Scientist: A lysine on one of the target's loops sits among antibody side chains from both VH and VL. The target is a DUF1543 domain-containing protein from an Actinomycetes bacterium, possibly just one domain of it.

Its sequence is: MSKLYAVLLGGSGGPGRLSEDHETVFVVADTEKSARQQARAKWSGHGKGHVDALECLDVIDGHRVMLEGGAAPSQGVFISYNDEPFDEGND

The starting Fv is: VH: EVQLVESGGGVVQPGGSLRLSCVASGFTFSDYSMNWVRQAPGKGLEWVAFVSFDGILKYYAESVRGRFTISRDDSKNTVFLQMDSLRPEDTAIYYCAKEYESDDPFYDDDVLDHWGQGTLVTVSS VL: QSALTQPASVSGSPGQSITISCTGTTSPFRSEDPVSWYQQHPGKAPKAIIFDDDKLFSGISNRFSGSKFGNTASLTISGLQAEDEADYYCAAAASKFIQLFGGGTKVTVL

How do they fit together?

Colleague: All the structures and binding effects here are model predictions, with no laboratory measurement behind them. Numbering runs sequentially along each chain, and residues without a VH or VL label are the target's. Your lysine is K48, which forms a salt bridge with VH D110. Nearby, a helix presents K33, S34, Q37, R40 and A41 to the heavy-chain loops and CDR-L3, while CDR-L1 reaches S12. Each round is compared with the best design so far, the reference.

Scientist: Take VL D33N first. That CDR-L1 aspartate only grazes G47 and K48.

Colleague: Predicted affinity is essentially unchanged, so the starting design remains the reference. The asparagine grazes the same residues, and VH F106 loses contact with R36. The charge is probably too loosely engaged to matter.

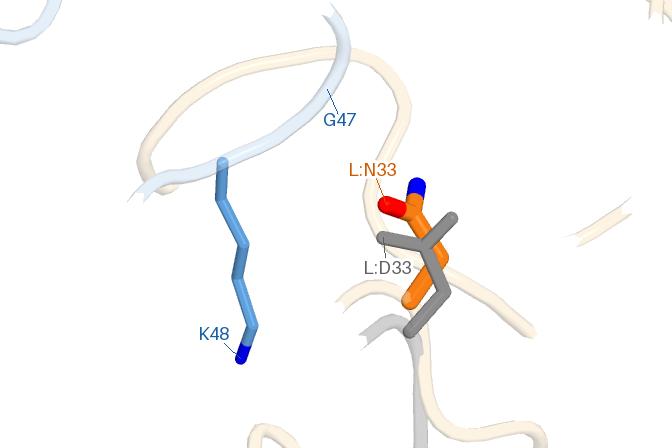
VL D33N beside G47 and K48, with the old side chain in gray, the new one in orange and target residues in blue. These views use one predicted model apiece and draw its polar contacts as dashes; the discussion ignores those that don't recur across predictions.

Scientist: What about VH S33N, where the CDR-H1 serine hydrogen-bonds to Q37?

Colleague: That is predicted to strengthen binding, and it becomes the reference. The asparagine also hydrogen-bonds to Q37. Its longer amide side chain may meet the glutamine at a better distance or angle.

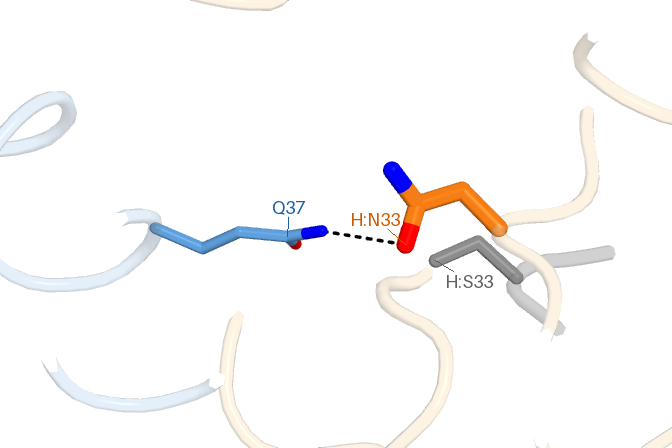
VH S33N with the target's Q37.

Scientist: VL T26 in CDR-L1 just brushes P15. What does VL T26W do?

Colleague: It leaves predicted affinity about level and is not kept. The tryptophan finds no lasting partner, so its large ring apparently goes unused. A close approach of like charges, VL E32 and the target's E20, also disappears without evident benefit.

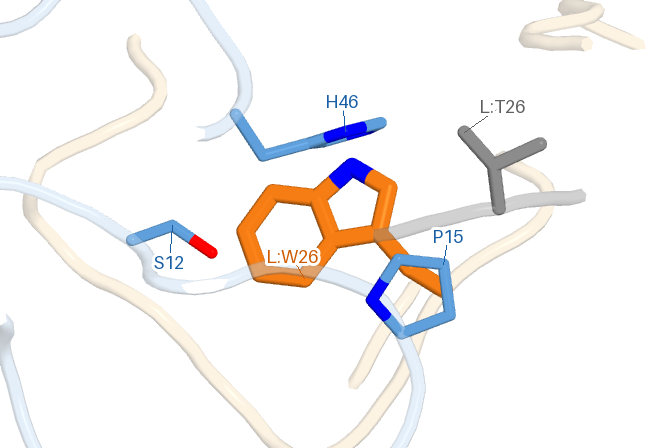
VL T26W with S12, P15 and H46 of the target.

Scientist: In CDR-H2, VH L57 rests against Q37 and A41. How does VH L57Y fare?

Colleague: Predicted affinity decreases, so the leucine stays. Tyrosine lies against Q38 and A41 instead. VH D54 loses its hydrogen bond to S34, VH I56 its contact with Q38, and VL K96 a hydrogen bond to the W43 backbone. The bulkier ring seems to disturb the fit along the helix.

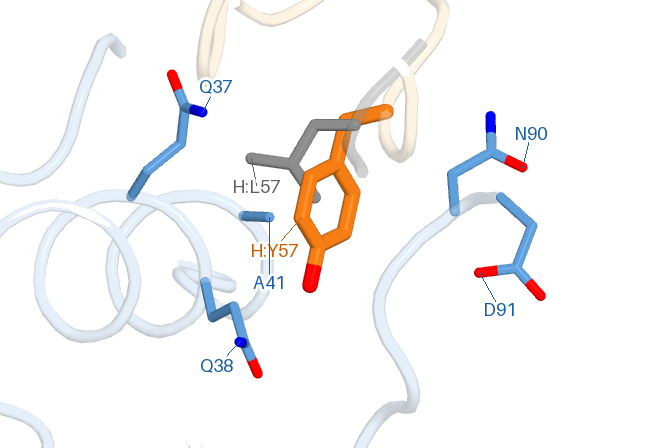
VH L57Y with the target's Q37, Q38, A41, N90 and D91.

Scientist: And VL T26P, replacing that threonine at the edge of P15?

Colleague: There is no appreciable change in predicted affinity, and the threonine remains. Proline makes no stable target contact, and VL K96 lets go of W43. With such different side chains tolerated, this position looks peripheral.

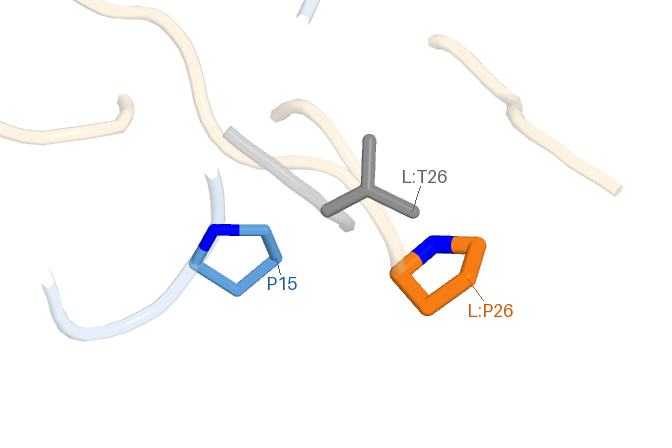
VL T26P with the target's P15.

Scientist: VL F97 in CDR-L3 sits against Q37, R40 and A41. What happens with VL F97R?

Colleague: The substitution is predicted to weaken binding and is dropped. The ring's packing is gone, and the arginine brings its positive charge close to R40. Lost packing and repulsion probably both contribute.

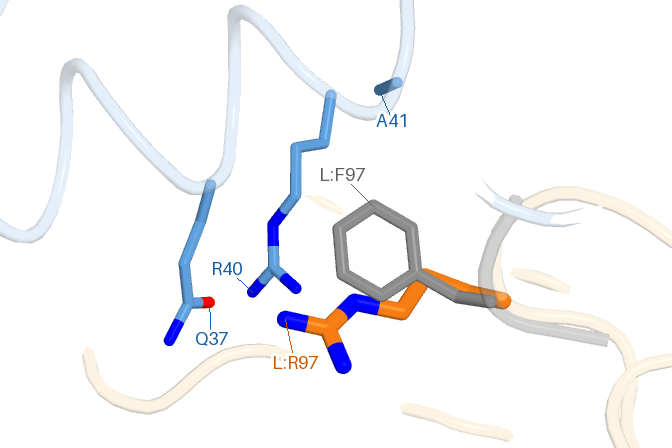
VL F97R with Q37, R40 and A41 of the target.

Scientist: VH D54 hydrogen-bonds to S34 from CDR-H2. What comes of VH D54Y?

Colleague: Predicted affinity decreases sharply, and the aspartate is retained. The variant cannot be placed on the target reliably, so its contacts are unknown. Plausibly, a large ring cannot stand in for a short hydrogen-bond acceptor so near the helix.

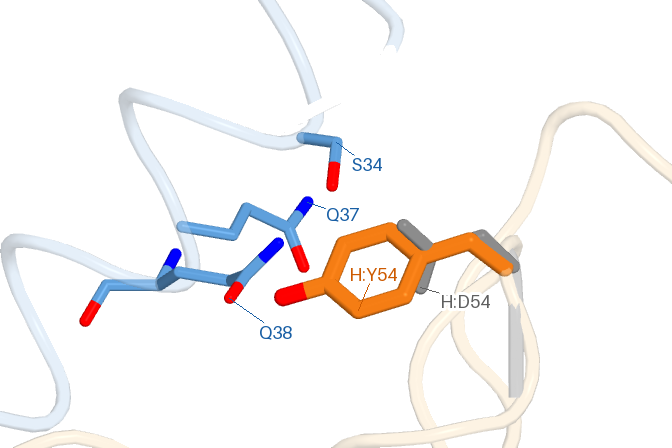
VH D54Y, with the variant laid onto the earlier design's pose, beside S34, Q37 and Q38.

Scientist: How about VL D53N? That CDR-L2 aspartate has no regular contact with the target.

Colleague: Binding is predicted to stay about the same, as does the reference. The asparagine makes no regular contact either, suggesting that the position lies outside the interface.

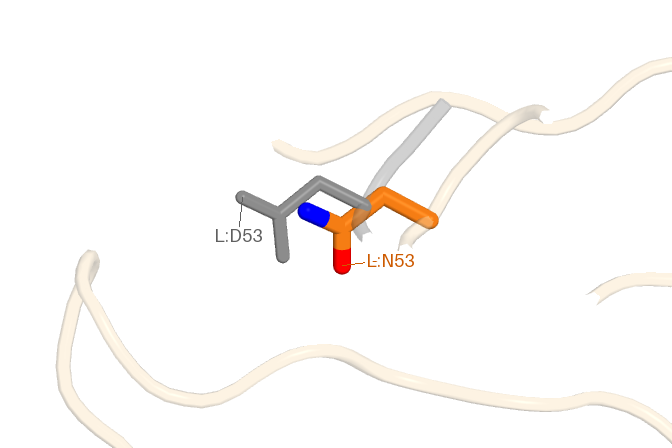
VL D53N, with no target residue near enough to draw.

Scientist: In CDR-H3, VH D109 only skims K48. What is the effect of VH D109N?

Colleague: Predicted affinity hardly moves, so it is not adopted. The asparagine skims K48 just as lightly. Being near a lysine seems to be worth little to an acid that does not pair with it.

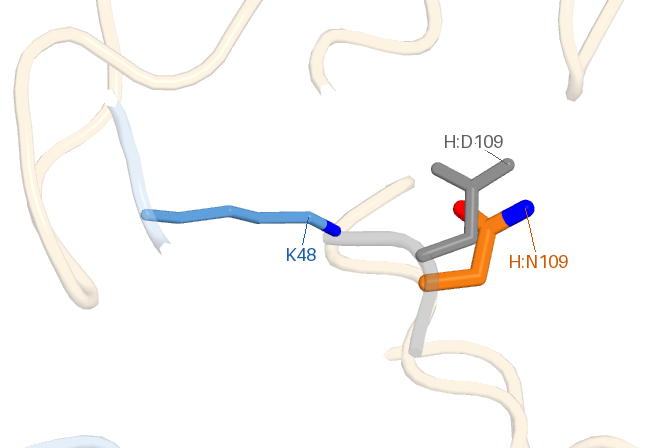
VH D109N with the target's K48.

Scientist: The reference has VH N33 hydrogen-bonded to Q37. What does VH N33G give?

Colleague: A decrease in predicted affinity, so asparagine stays. Glycine has no side chain to offer Q37 and makes no sustained target contact. The missing hydrogen bond is the likely cost, perhaps along with a looser loop.

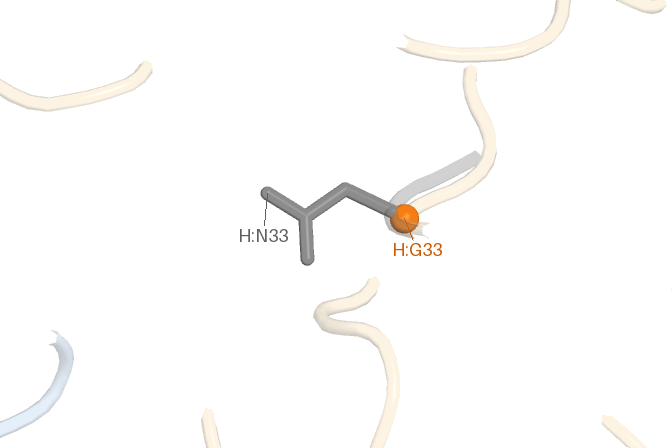
VH N33G, with the old binder laid onto the new pose and no target residue near enough to draw.

Scientist: VL P34 in CDR-L1 makes only glancing contact with K48 in the reference. What about VL P34E?

Colleague: Predicted affinity increases, and this design is the new reference. The glutamate forms a salt bridge with K48, and VL K96 now lies against that lysine too. The gain probably comes from an acid with the reach and direction to pair with K48.

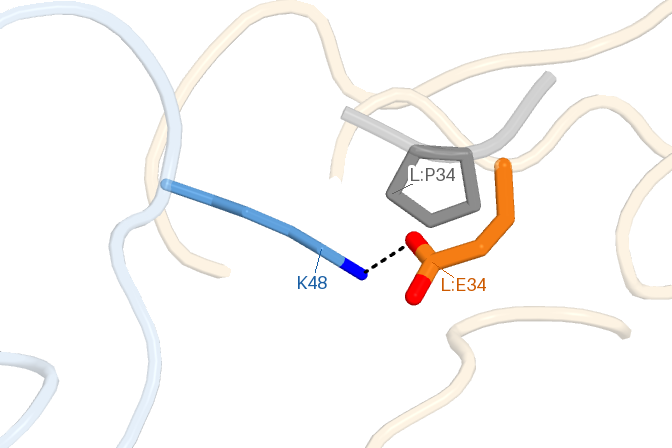
VL P34E with the target's K48.

Scientist: Nearby, VL E32 hydrogen-bonds to the S12 backbone and sits close to the like-charged E20. How does VL E32R turn out?

Colleague: It is predicted to bind about as well and is not carried forward. The arginine hydrogen-bonds to H50 and rests against it. Meanwhile, VL R30 loses its hydrogen bond to S12, and VL K96 its contact with K48. Gains and losses appear to cancel.

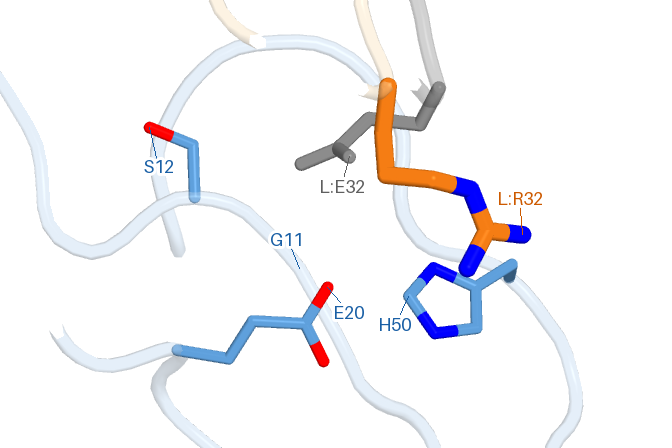
VL E32R with the target's G11, S12, E20 and H50.

Scientist: And VH D109F, at the aspartate that lightly touches K48?

Colleague: Predicted affinity holds steady, and the reference stands. Phenylalanine engages K48 no more closely. Acid, amide and aromatic ring all perform alike here, so this side chain probably contributes little.

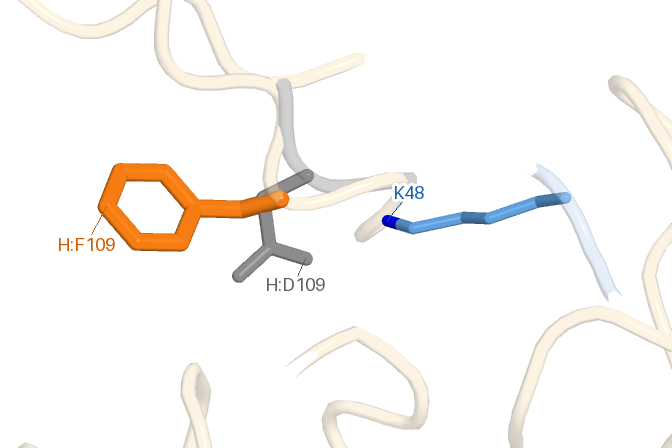
VH D109F with the target's K48.

Scientist: What does VH N33V do, in place of the asparagine bonded to Q37?

Colleague: It is predicted to weaken binding, so it is set aside. Valine scarcely reaches Q37 and its side chain cannot hydrogen-bond, while VL K96 loses contact with K48. Together with glycine, this suggests that Q37 prefers a polar partner here.

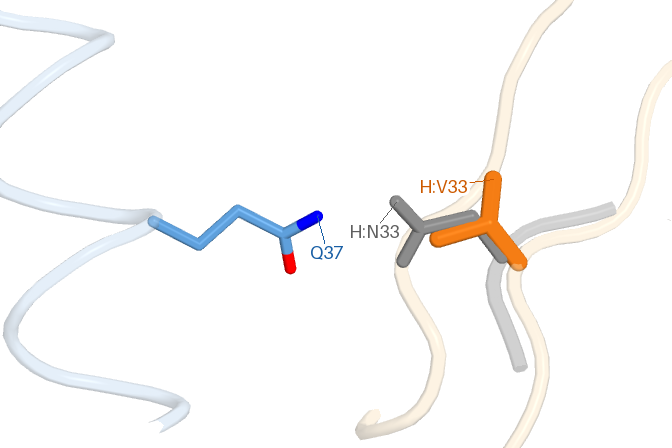
VH N33V with the target's Q37.

Scientist: VH F53 in CDR-H2 lies across K33, S34 and Q37. What follows from VH F53Y?

Colleague: Predicted affinity decreases by a wide margin, and phenylalanine stays. Tyrosine still lies against K33 and Q37, and it hydrogen-bonds to T31 and the S34 backbone. Those contacts do not explain the drop. Accommodating the hydroxyl might shift the ring or cost too much desolvation, but that is conjecture.

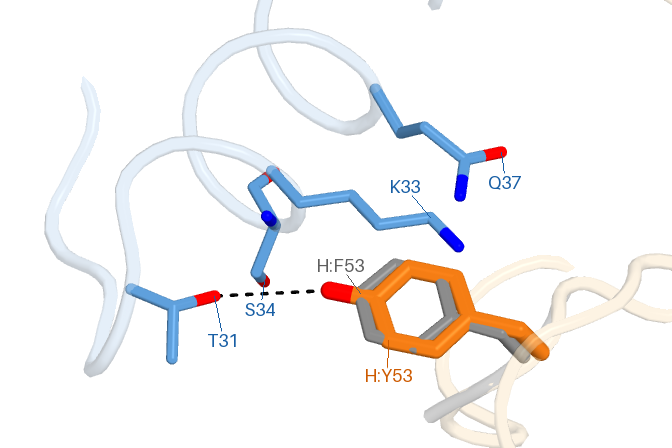
VH F53Y with T31, K33, S34 and Q37 of the target.

Scientist: What about VH L57A, at the leucine against Q37 and A41?

Colleague: This is predicted to weaken binding greatly and is discarded. No dependable binding arrangement emerges, leaving no contacts to interpret. Alanine is presumably too short to fill the space. Since tyrosine also falls short of leucine, size and shape both seem to matter.

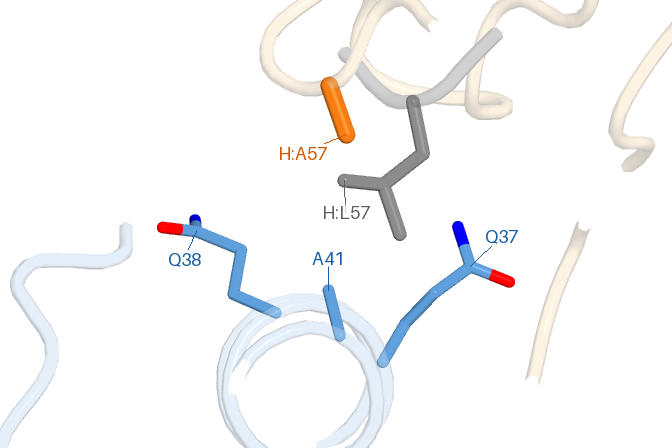
VH L57A with the target's Q37, Q38 and A41.

Scientist: VL A93 in CDR-L3 rests against K48. How does VL A93V fare?

Colleague: Predicted affinity increases, making this the reference. Valine keeps the K48 contact, and the VL K96 backbone gains a hydrogen bond to R40. VL K96 no longer lies against K48, nor VH D108 against R40, although the latter pair keeps its salt bridge. The extra methyl groups may fit more snugly along the lysine's hydrocarbon stem.

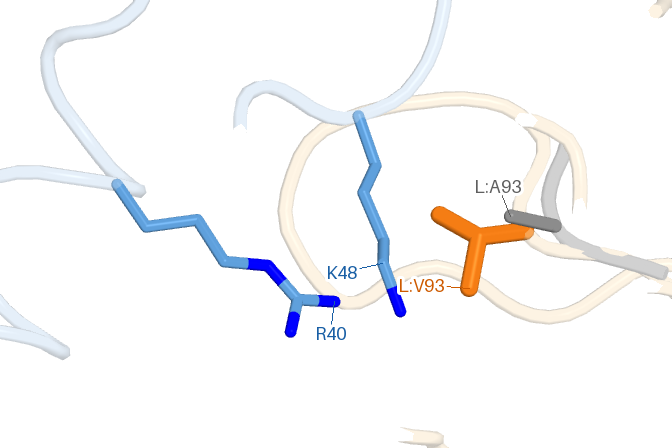
VL A93V with the target's R40 and K48.

Scientist: Which design is best overall?

Colleague: The one carrying VH S33N + VL P34E + VL A93V. Its predicted affinity is far above that of the start, though the modelled interface is only moderately certain.

Its sequence is: VH: EVQLVESGGGVVQPGGSLRLSCVASGFTFSDYNMNWVRQAPGKGLEWVAFVSFDGILKYYAESVRGRFTISRDDSKNTVFLQMDSLRPEDTAIYYCAKEYESDDPFYDDDVLDHWGQGTLVTVSS VL: QSALTQPASVSGSPGQSITISCTGTTSPFRSEDEVSWYQQHPGKAPKAIIFDDDKLFSGISNRFSGSKFGNTASLTISGLQAEDEADYYCAAVASKFIQLFGGGTKVTVL

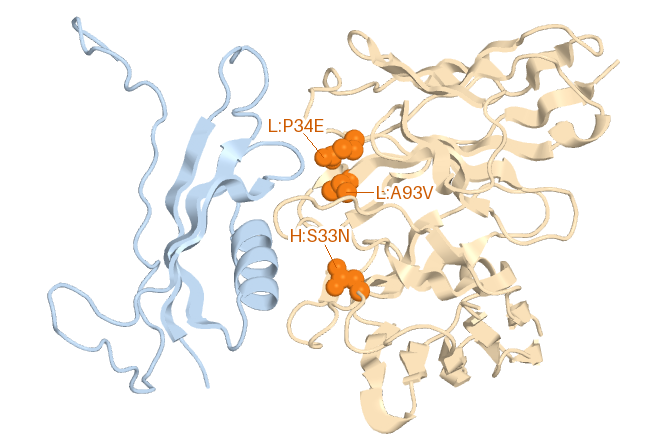
The whole final complex, with the target in pale blue, the binder in pale orange and the side chains that differ from the start as orange spheres.

Scientist: So what does this target want from a binder?

Colleague: At K48, the predictions favor acids placed to form salt bridges, with a small branched hydrophobic residue alongside. VL E34 and VL V93 supply these, joining VH D108 and VH D110, which also pair with R40.

On the helix, they favor closely fitted nonpolar side chains: phenylalanine at VH 53 and VL 97, and leucine at VH 57. Among these sit short polar partners, asparagine at VH 33 for Q37 and aspartate at VH 54 for S34. The salt bridge from VH E101 to K33 and the contacts of VL R30 with the S12 loop belong to the interface too, but no substitution probes them directly.

They disfavor tyrosine at VH 53, 54 or 57, trimming VH 57 to alanine, giving up the Q37 hydrogen bond at VH 33, and placing a positive charge beside R40 at VL 97. The substitutions tried at VL 26, 32, 33 and 53 and at VH 109 make little predicted difference.